# Editing a nanobody against a Biomphalaria PB1 domain protein

The target, a PB1 domain-containing protein from Biomphalaria: MSRVAETDRNGIHILLRYNGEDYEYLLQESHFSSSTFKVKDLISKILNELEESQLNHILVIKKEDNTELVMNGESLLSLYHETLQESVYVEIRSQTINSGTSN

The starting binder, a nanobody: DVQLQASGGGSVQAGGSLRLSCVASQNIASIEVMGWYRQVPGSQRERVALISGSVSVYAGSVEGRFTISRDNAKNSIYLQMNNLKPEDSAVYYCRAYLSNSYWGQGTQVTVSS

A model of the two together, with the target as the first chain:
């Protein structure tokens, strides 16, 4: 019998912003309880699901006070648990600079 | 600036339903994210639901019981609250996110067992 972890249905449902569009995304509780799961691991997981390049992306939390927090890729995801619960959205943002034209 | 007016609170027995409304002073089609929050005295205000376009997210404690919706023609968002529990008793606030964050005045929901 295949029982996908019922704990993986629990977690934080966020608005994930990618290229100006918002998506429902579940941040799994198992990742918050992990002593090894880092922000960079979440970035890789999201990029794989989006079929995007694994390079030059960051996660940015839009906080309730309207400020932004860039998540540190080397930090455990669990360190951001409360901030993520209070997020307006979380954006996966490319660090690629548009060359050739400025506007 | 956006002004928000929340209404629809009241008293209901456990298992009952209420529908909250929040009317905005400007066209909500231009507001990227709106939401509902609730607060019990002595506690931090907690997120209940957010809506962005047609995408909505919910706190785990209300999933399957509450539904956020928007009606751009009426400049309103709603929170349909079904199967209410005493733990849902709180002051409910609506919120709009633009370049700044704006809050409505609260509406009291009281659920008796």
């Amino acid at each position: 019998m295949s029982r996908v972890a019922e704990t993986d249905r629990n977690g934080i449902h966020i608005l994930l912003r990618y290229n100006g569009e918002d998506y429902e995304y579940l941040l799994q509780e198992s990742h918050f309880s992990s002593s090894t799961f880092k922000v960079k691991d979440l970035i890789s997981k999201i990029l794989n699901e989006l079929e995007e390049s694994q390079l030059n992306h960051i996660l940015v939390i839009k906080k309730e006070d309207n400020t932004e927090l860039v998540m540190n890729g080397e930090s455990l995801l669990s360190l951001y648990h409360e901030t993520l619960q209070e997020s307006v959205y979380v954006e996966i943002r490319s660090q690629t600079i548009n060359s050739g034209t400025s506007n | 600036d956006v002004q928000l007016q929340a209404s629809g609170g009241g008293s209901v027995q456990a298992g009952g339903s209420l529908r909250l409304s929040c009317v905005a002073s400007q066209n909500i089609a231009s507001i990227e994210v709106m939401g509902w929050y609730r607060q019990v005295p002595g506690s931090q205000r907690e997120r209940v639901a957010l809506i962005s376009g047609s995408v909505s997210v919910y706190a785990g404690s209300v999933e399957g019981r509450f539904t956020i919706s928007r009606d751009n023609a009426k400049n309103s968002i709603y929170l349909q609250m079904n199967n209410l529990k005493p733990e849902d008793s709180a002051v409910y606030y609506c919120r709009a996110y633009l370049s700044n964050s704006y809050w409505g005045q609260g509406t009291q929901v009281t659920v008796s067992s």

The target site is built mainly from strands, where hydrophobic Leu15 and Val88 lie among charged and polar residues: His13, Arg17, Asp22, Glu24, Glu64 and Asn66. The binder initially covers Leu15 with Val33 from CDR1 and Leu50, Ser52, Val55 and Val57 from CDR2, while its CDR3 reaches the target's Glu64, Asn66 and Val88.

All structures and outcomes here are computed, and none has been measured. Numbering runs sequentially along each chain, without an antibody scheme. Every edit is in the binder, and each variant is compared with the baseline, the best design up to that point.

## Variant 1: N100S

N100S is predicted to be harmless, with no real gain. In CDR3, Asn100 only grazes the target's Asn66, and the smaller serine only grazes its Glu64, so little appears to be at stake. The baseline stays.

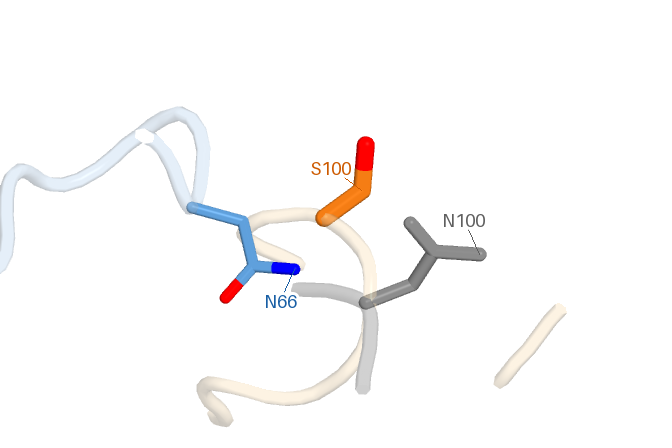
N100S near target Asn66, with the old side chain gray, the new one orange and target residues blue. Here and below, any dashes link polar atoms that lie close in one sampled model; the text goes by what most predictions agree on, which may be fewer bonds.

## Variant 2: Y58G

Y58G leaves predicted affinity about level and is not kept. This CDR2 position hardly reaches the target's His13, with or without its ring. Elsewhere, binder Arg47 loses a hydrogen bond to the His13 backbone, while binder Glu63 escapes the like charge of target Glu24. These effects may offset each other.

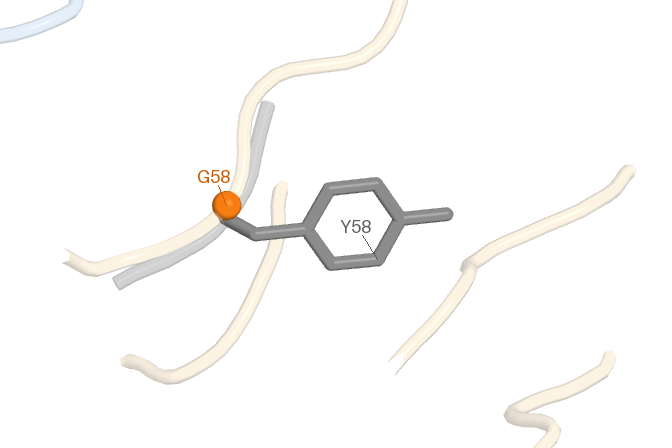
Y58G, with no target residue close enough to be drawn.

## Variant 3: V33I and S99D

With V33I and S99D, computed binding goes down sharply, and no reliable complex is modelled. Binder Val33 had packed against the target's Leu15 and Val88, and the Ser99 backbone had hydrogen-bonded to its Asn66. Isoleucine may crowd the hydrophobic contact, or aspartate may be unwelcome near the target's acidic Glu64 loop. Both edits are dropped.

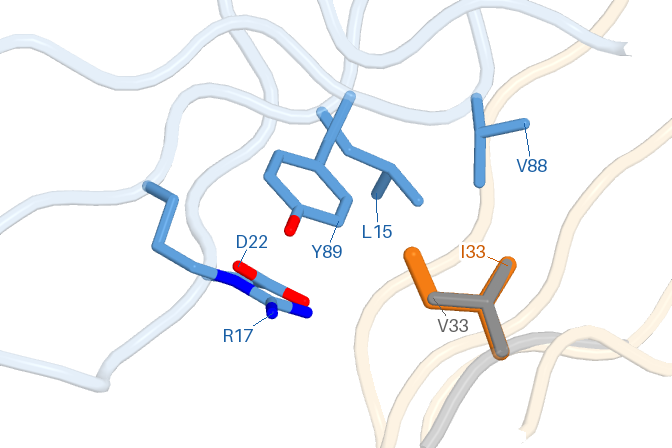
V33I overlaid on the baseline pose, with target Leu15, Arg17 and Val88.

## Variant 4: S52R, Y97F and S101R

Together, S52R, Y97F and S101R are predicted to be very harmful, leaving the binder's placement uncertain. Its small Ser52 had fitted against target Leu15 and hydrogen-bonded to Asp22. Arginine complements that acid in charge but may be too long for the space. Phenylalanine removes the hydroxyl from a ring resting on target Val88, and Ser101 was peripheral. The baseline is unchanged.

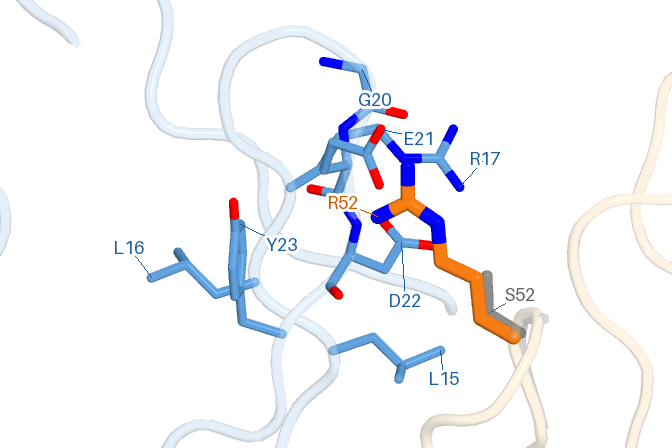
S52R overlaid on the baseline pose, with target Leu15, Arg17 and Asp22.

## Variant 5: S56E and Y58H

Predicted affinity rises with S56E and Y58H, and this variant becomes the baseline. Both positions lie at the edge of CDR2's contact surface. Before and after, residue 56 only brushes the target's Glu24 and residue 58 its His13. These contacts do not explain the gain, and neither edit can be credited alone.

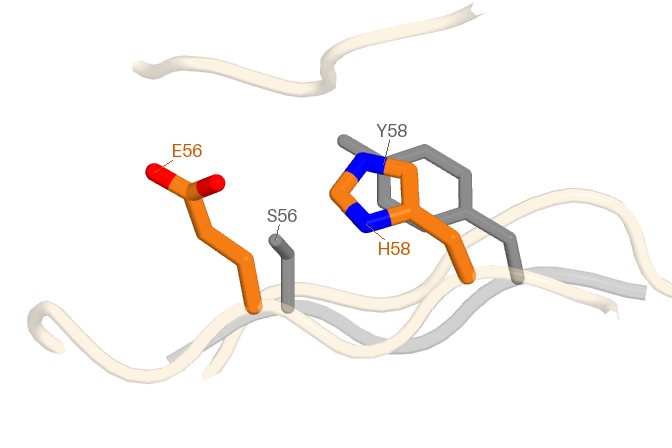
Y58H and S56E, with no target residue near enough to be drawn.

## Variant 6: S52N, V57Y and A59Y

S52N, V57Y and A59Y send computed binding far down, with no dependable pose, and are discarded. All three add bulk to CDR2. Binder Val57 had nestled against the target's His13, Ile14, Leu15 and Glu24, where a tyrosine may not fit. Asparagine could also disturb the bond from position 52 to target Asp22, whereas Ala59 made little contact.

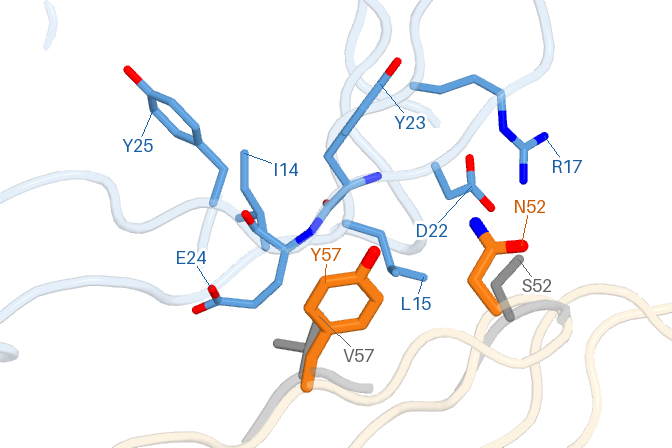
V57Y and S52N overlaid on the baseline pose, with target Ile14, Leu15, Asp22 and Glu24.

## Variant 7: S52N, R95H and S101N

Predicted affinity falls steeply with S52N, R95H and S101N, and the baseline stands. No convincing complex forms. Ser52 is again enlarged, and binder Arg95, which had a salt bridge to target Glu64, becomes a shorter, mostly uncharged histidine. Either could be responsible. Ser101, only skimming Glu64, seems a less likely cause.

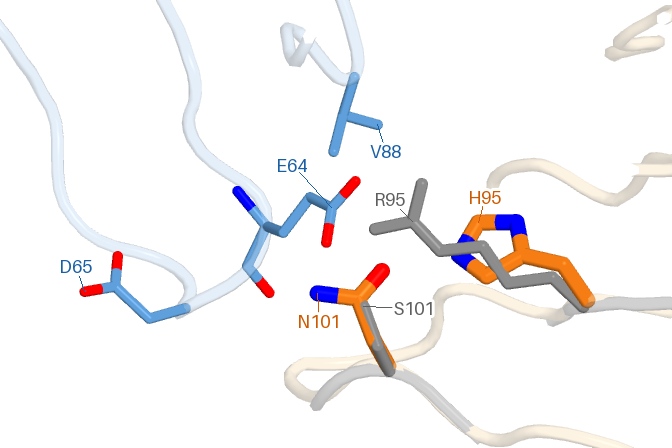
S101N and R95H overlaid on the baseline pose, with target Glu64, Asp65 and Val88.

## Variant 8: V55S, V57N and H58Y

The combination of V55S, V57N and H58Y is predicted to be severely harmful and is set aside. The binder's two valines had covered target Leu15 and its neighbors, with Val55 extending over Asp22, Tyr23 and Glu24. Polar replacements would cover this surface poorly, which may explain why no firm pose emerges. H58Y restores the peripheral starting residue.

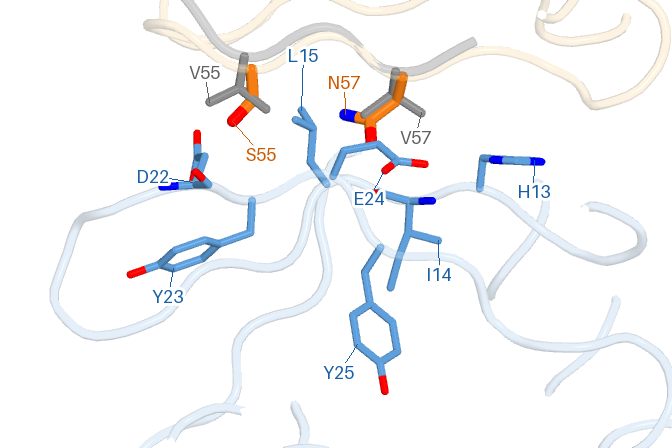
V57N and V55S overlaid on the baseline pose, with target His13, Leu15, Tyr23 and Glu24.

## Variant 9: E32T and H58Y

Computed binding goes down heavily with E32T and H58Y, and neither is retained. The pose becomes unreliable. Neutral threonine cannot replace the salt bridge from CDR1's Glu32 to target Arg17. Since the starting design docks with Tyr58, the missing charge is the likelier cause, although it is not tested alone.

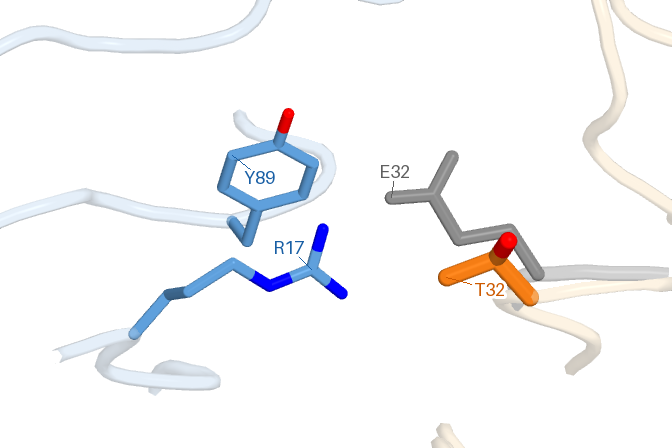
E32T overlaid on the baseline pose, with target Arg17 and Tyr89.

## Variant 10: S52Q, V57A and Y97F

S52Q, V57A and Y97F bring a large fall in predicted affinity and no credible pose, so the baseline holds. Glutamine lengthens the side chain facing target Asp22, and alanine offers less packing around Leu15. Phenylalanine cannot make the hydrogen bond that binder Tyr97 forms with target Asn66 in this baseline. Their separate costs are unknown.

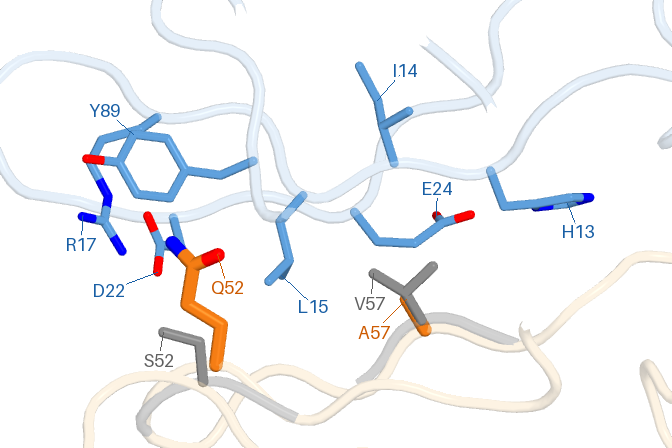
S52Q and V57A overlaid on the baseline pose, with target His13, Leu15, Asp22 and Glu24.

## Variant 11: S52D

S52D alone is predicted to be very harmful, leaving no trustworthy complex, and is rejected. Aspartate replaces a hydroxyl that bonded to target Asp22 with a negative charge that would repel it. Yet variants carrying neutral or positive residues here also fare badly. All these replacements are larger than serine, suggesting that space matters as well as charge.

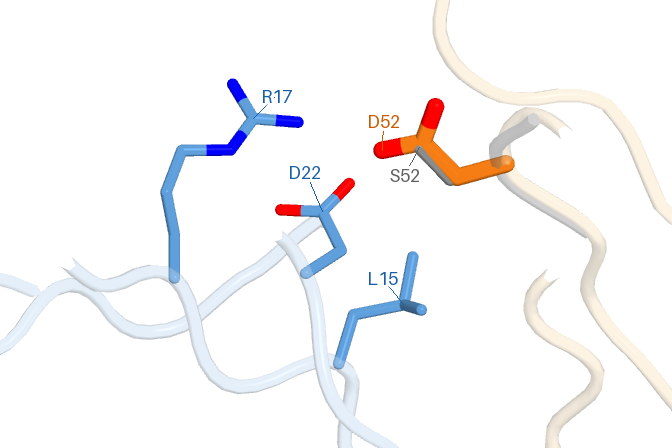
S52D overlaid on the baseline pose, with target Leu15, Arg17 and Asp22.

## Variant 12: E32Y, V57W and Y97S

Under E32Y, V57W and Y97S, computed binding goes down drastically and the docking is unresolved. The binder gives up its acid facing target Arg17, takes on a bulky ring beside Leu15, and loses the ring that lay on Asn66 and Val88. Any of these could account for the result, and none is carried forward.

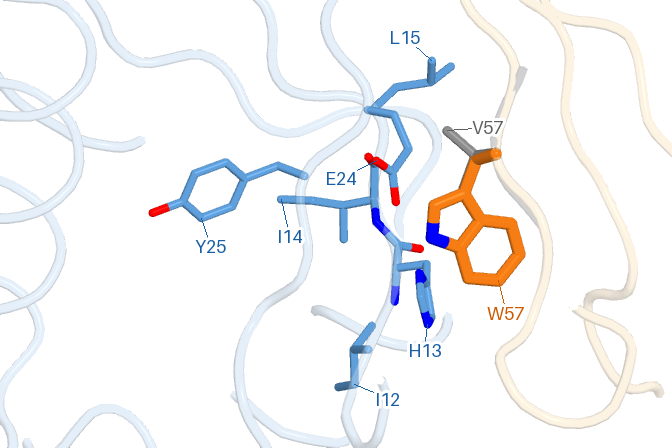
V57W overlaid on the baseline pose, with target His13, Ile14, Leu15 and Glu24.

## Variant 13: L50I, H58G and S99R

Predicted affinity falls a long way with L50I, H58G and S99R, and the baseline remains. No secure pose is found. Binder Leu50 had packed on target Leu15, and isoleucine, branching nearer the backbone, may fit differently. His58 and Ser99 made only glancing contacts, but glycine's flexibility or arginine's bulk could also contribute.

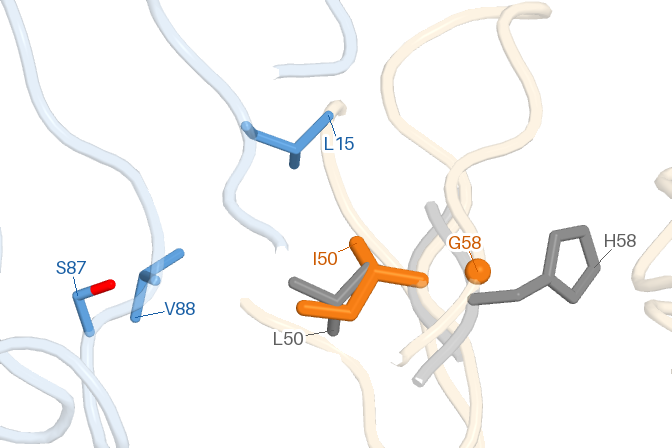
L50I and H58G overlaid on the baseline pose, with target Leu15, Ser87 and Val88.

## Variant 14: L50K, R95N and S99T

L50K, R95N and S99T are predicted to be strongly harmful as a set, yielding no well-defined complex. Lysine would bring a charge against the target's hydrophobic Leu15, and asparagine cannot keep the salt bridge to its Glu64. Threonine is a modest change at the margin near target Asn66. All three are dropped.

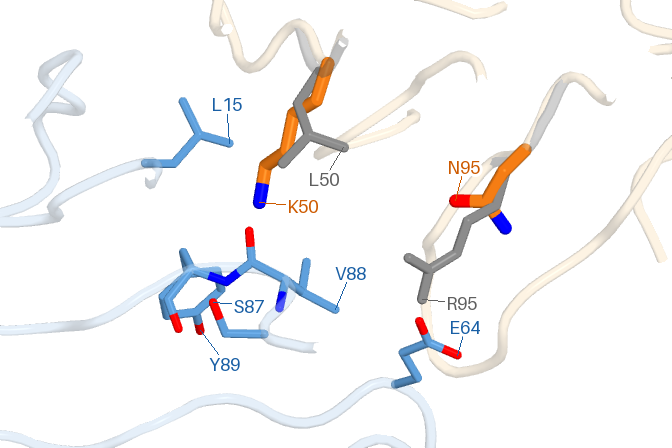
L50K and R95N overlaid on the baseline pose, with target Leu15, Glu64 and Val88.

## Variant 15: E32D, E56A and Y97W

Computed binding goes up with E32D, E56A and Y97W, giving a new baseline. Binder Asp32 preserves the salt bridge to target Arg17, and Ala56, like the glutamate before it, scarcely meets Glu24. Trp97 still packs on target Val88 but hydrogen-bonds to the Glu64 backbone instead of Asn66.

The binder's framework also engages target Glu64: Tyr37 gains packing and a hydrogen bond, and Arg47 gains a salt bridge. Meanwhile, Arg47 loses its bond to the target's His13 backbone, and Arg95 no longer packs on Glu64. The rearrangement may underlie the improvement, but no single edit is isolated.

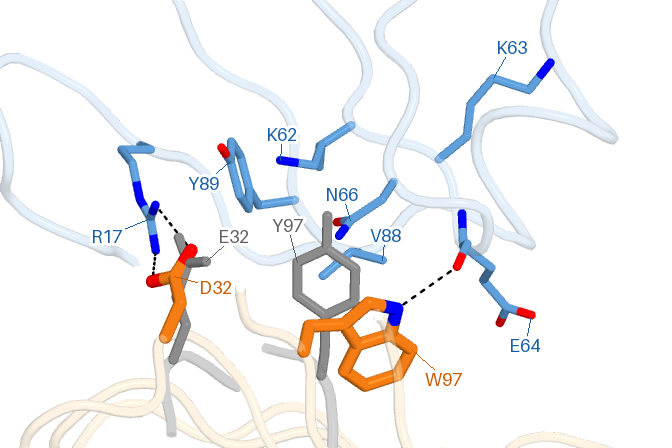
Y97W and E32D, with target Arg17, Glu64, Asn66 and Val88.

## Variant 16: N100S

On this baseline, N100S makes no appreciable difference to computed binding and is not adopted. Both asparagine and serine make only slight contact with target Asn66, consistent with a tolerant position at the rim.

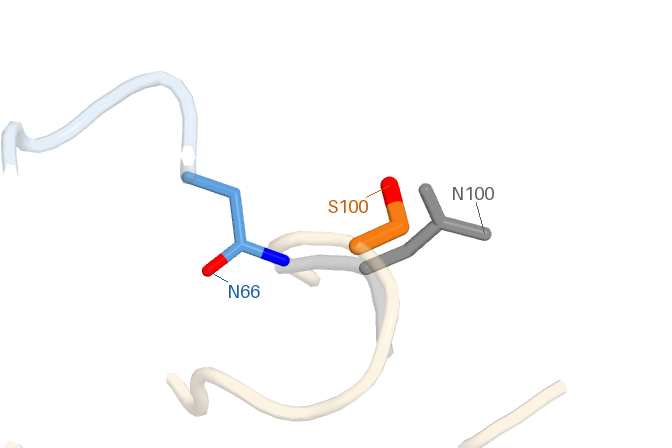
N100S beside target Asn66.

## Variant 17: V33L

Predicted affinity falls sharply with V33L, so valine stays. Binder Val33 packs on the target's Leu15 and Val88, whereas leucine merely brushes Val88 and Tyr89. Binder Leu50 and Val55 also lose their packing on Leu15, and Arg47 its bond to the target's Glu86 backbone. Ser52 gains packing on target Asp22, evidently too little to compensate. One extra carbon and a different branch point seem enough to unsettle the whole hydrophobic cluster.

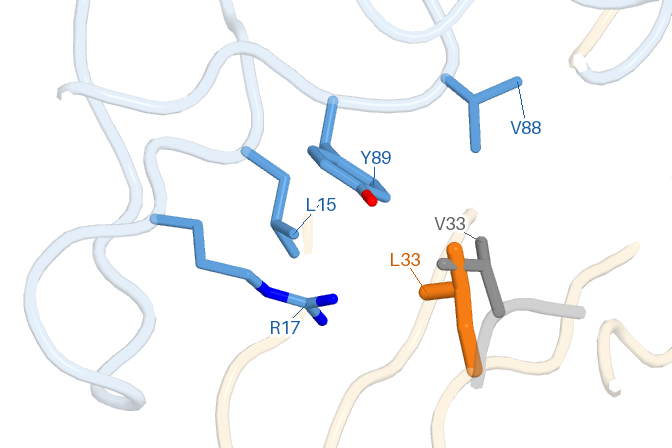
V33L, with target Leu15, Arg17, Val88 and Tyr89.

## Variant 18: R95Y

R95Y is predicted to be helpful and becomes the baseline. Binder Arg95 had a salt bridge to target Glu64 and a hydrogen bond to its backbone. Tyrosine instead packs on both Glu64 and Val88. Binder Tyr37 moves its hydrogen bond from Glu64 to the target's Glu86 backbone. Arg47 gives up its salt bridge to Glu64 and a bond to the Glu86 backbone, and regains the His13 backbone.

The gain comes even though binder Asp32 now approaches the like charge of target Asp22. A broad ring apparently serves better here than a charge pair, whose benefit is often offset by the cost of shedding water. The earlier histidine and asparagine offer less packing surface, though both came with other edits.

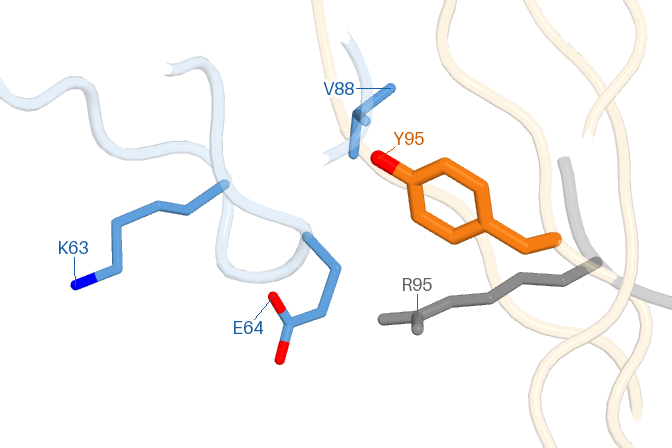
R95Y, with target Lys63, Glu64 and Val88.

## What the target wants from a binder

Variant 18 is the best design overall. It carries E32D, S56A, Y58H, R95Y and Y97W relative to the start, with a confidently modelled interface and much higher predicted affinity.

Its sequence: DVQLQASGGGSVQAGGSLRLSCVASQNIASIDVMGWYRQVPGSQRERVALISGSVAVHAGSVEGRFTISRDNAKNSIYLQMNNLKPEDSAVYYCYAWLSNSYWGQGTQVTVSS

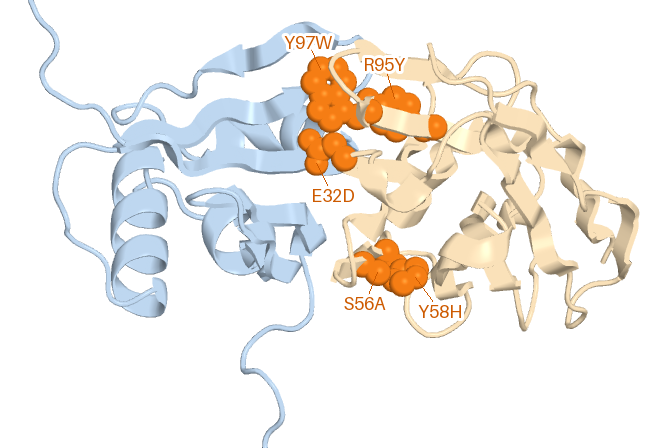
The final complex, with the target pale blue, the binder pale orange and side chains that differ from the start as orange spheres.

The predictions favor a close-fitting hydrophobic cover for the target's Leu15 and Val88, supplied by binder Val33, Leu50, Val55 and Val57. Beside it, they favor a small hydrogen-bonding serine at binder position 52, facing target Asp22, and an acid at position 32, facing target Arg17. The evidence is most direct for Val33 and Ser52, each of which was edited alone.

In CDR3, the favored design has aromatic residues: Tyr95 against target Glu64 and Val88, and Trp97, which ends up against Lys62 and Asn66. Framework Tyr37 and Arg47 add hydrogen bonds to the target backbone, though neither was edited. Binder positions 56, 58 and 100 accept more variety.

The predictions argue against enlarging binder residues 33 or 52 and, less directly, against removing the acid at 32 or putting polar or bulky residues into the cover over target Leu15.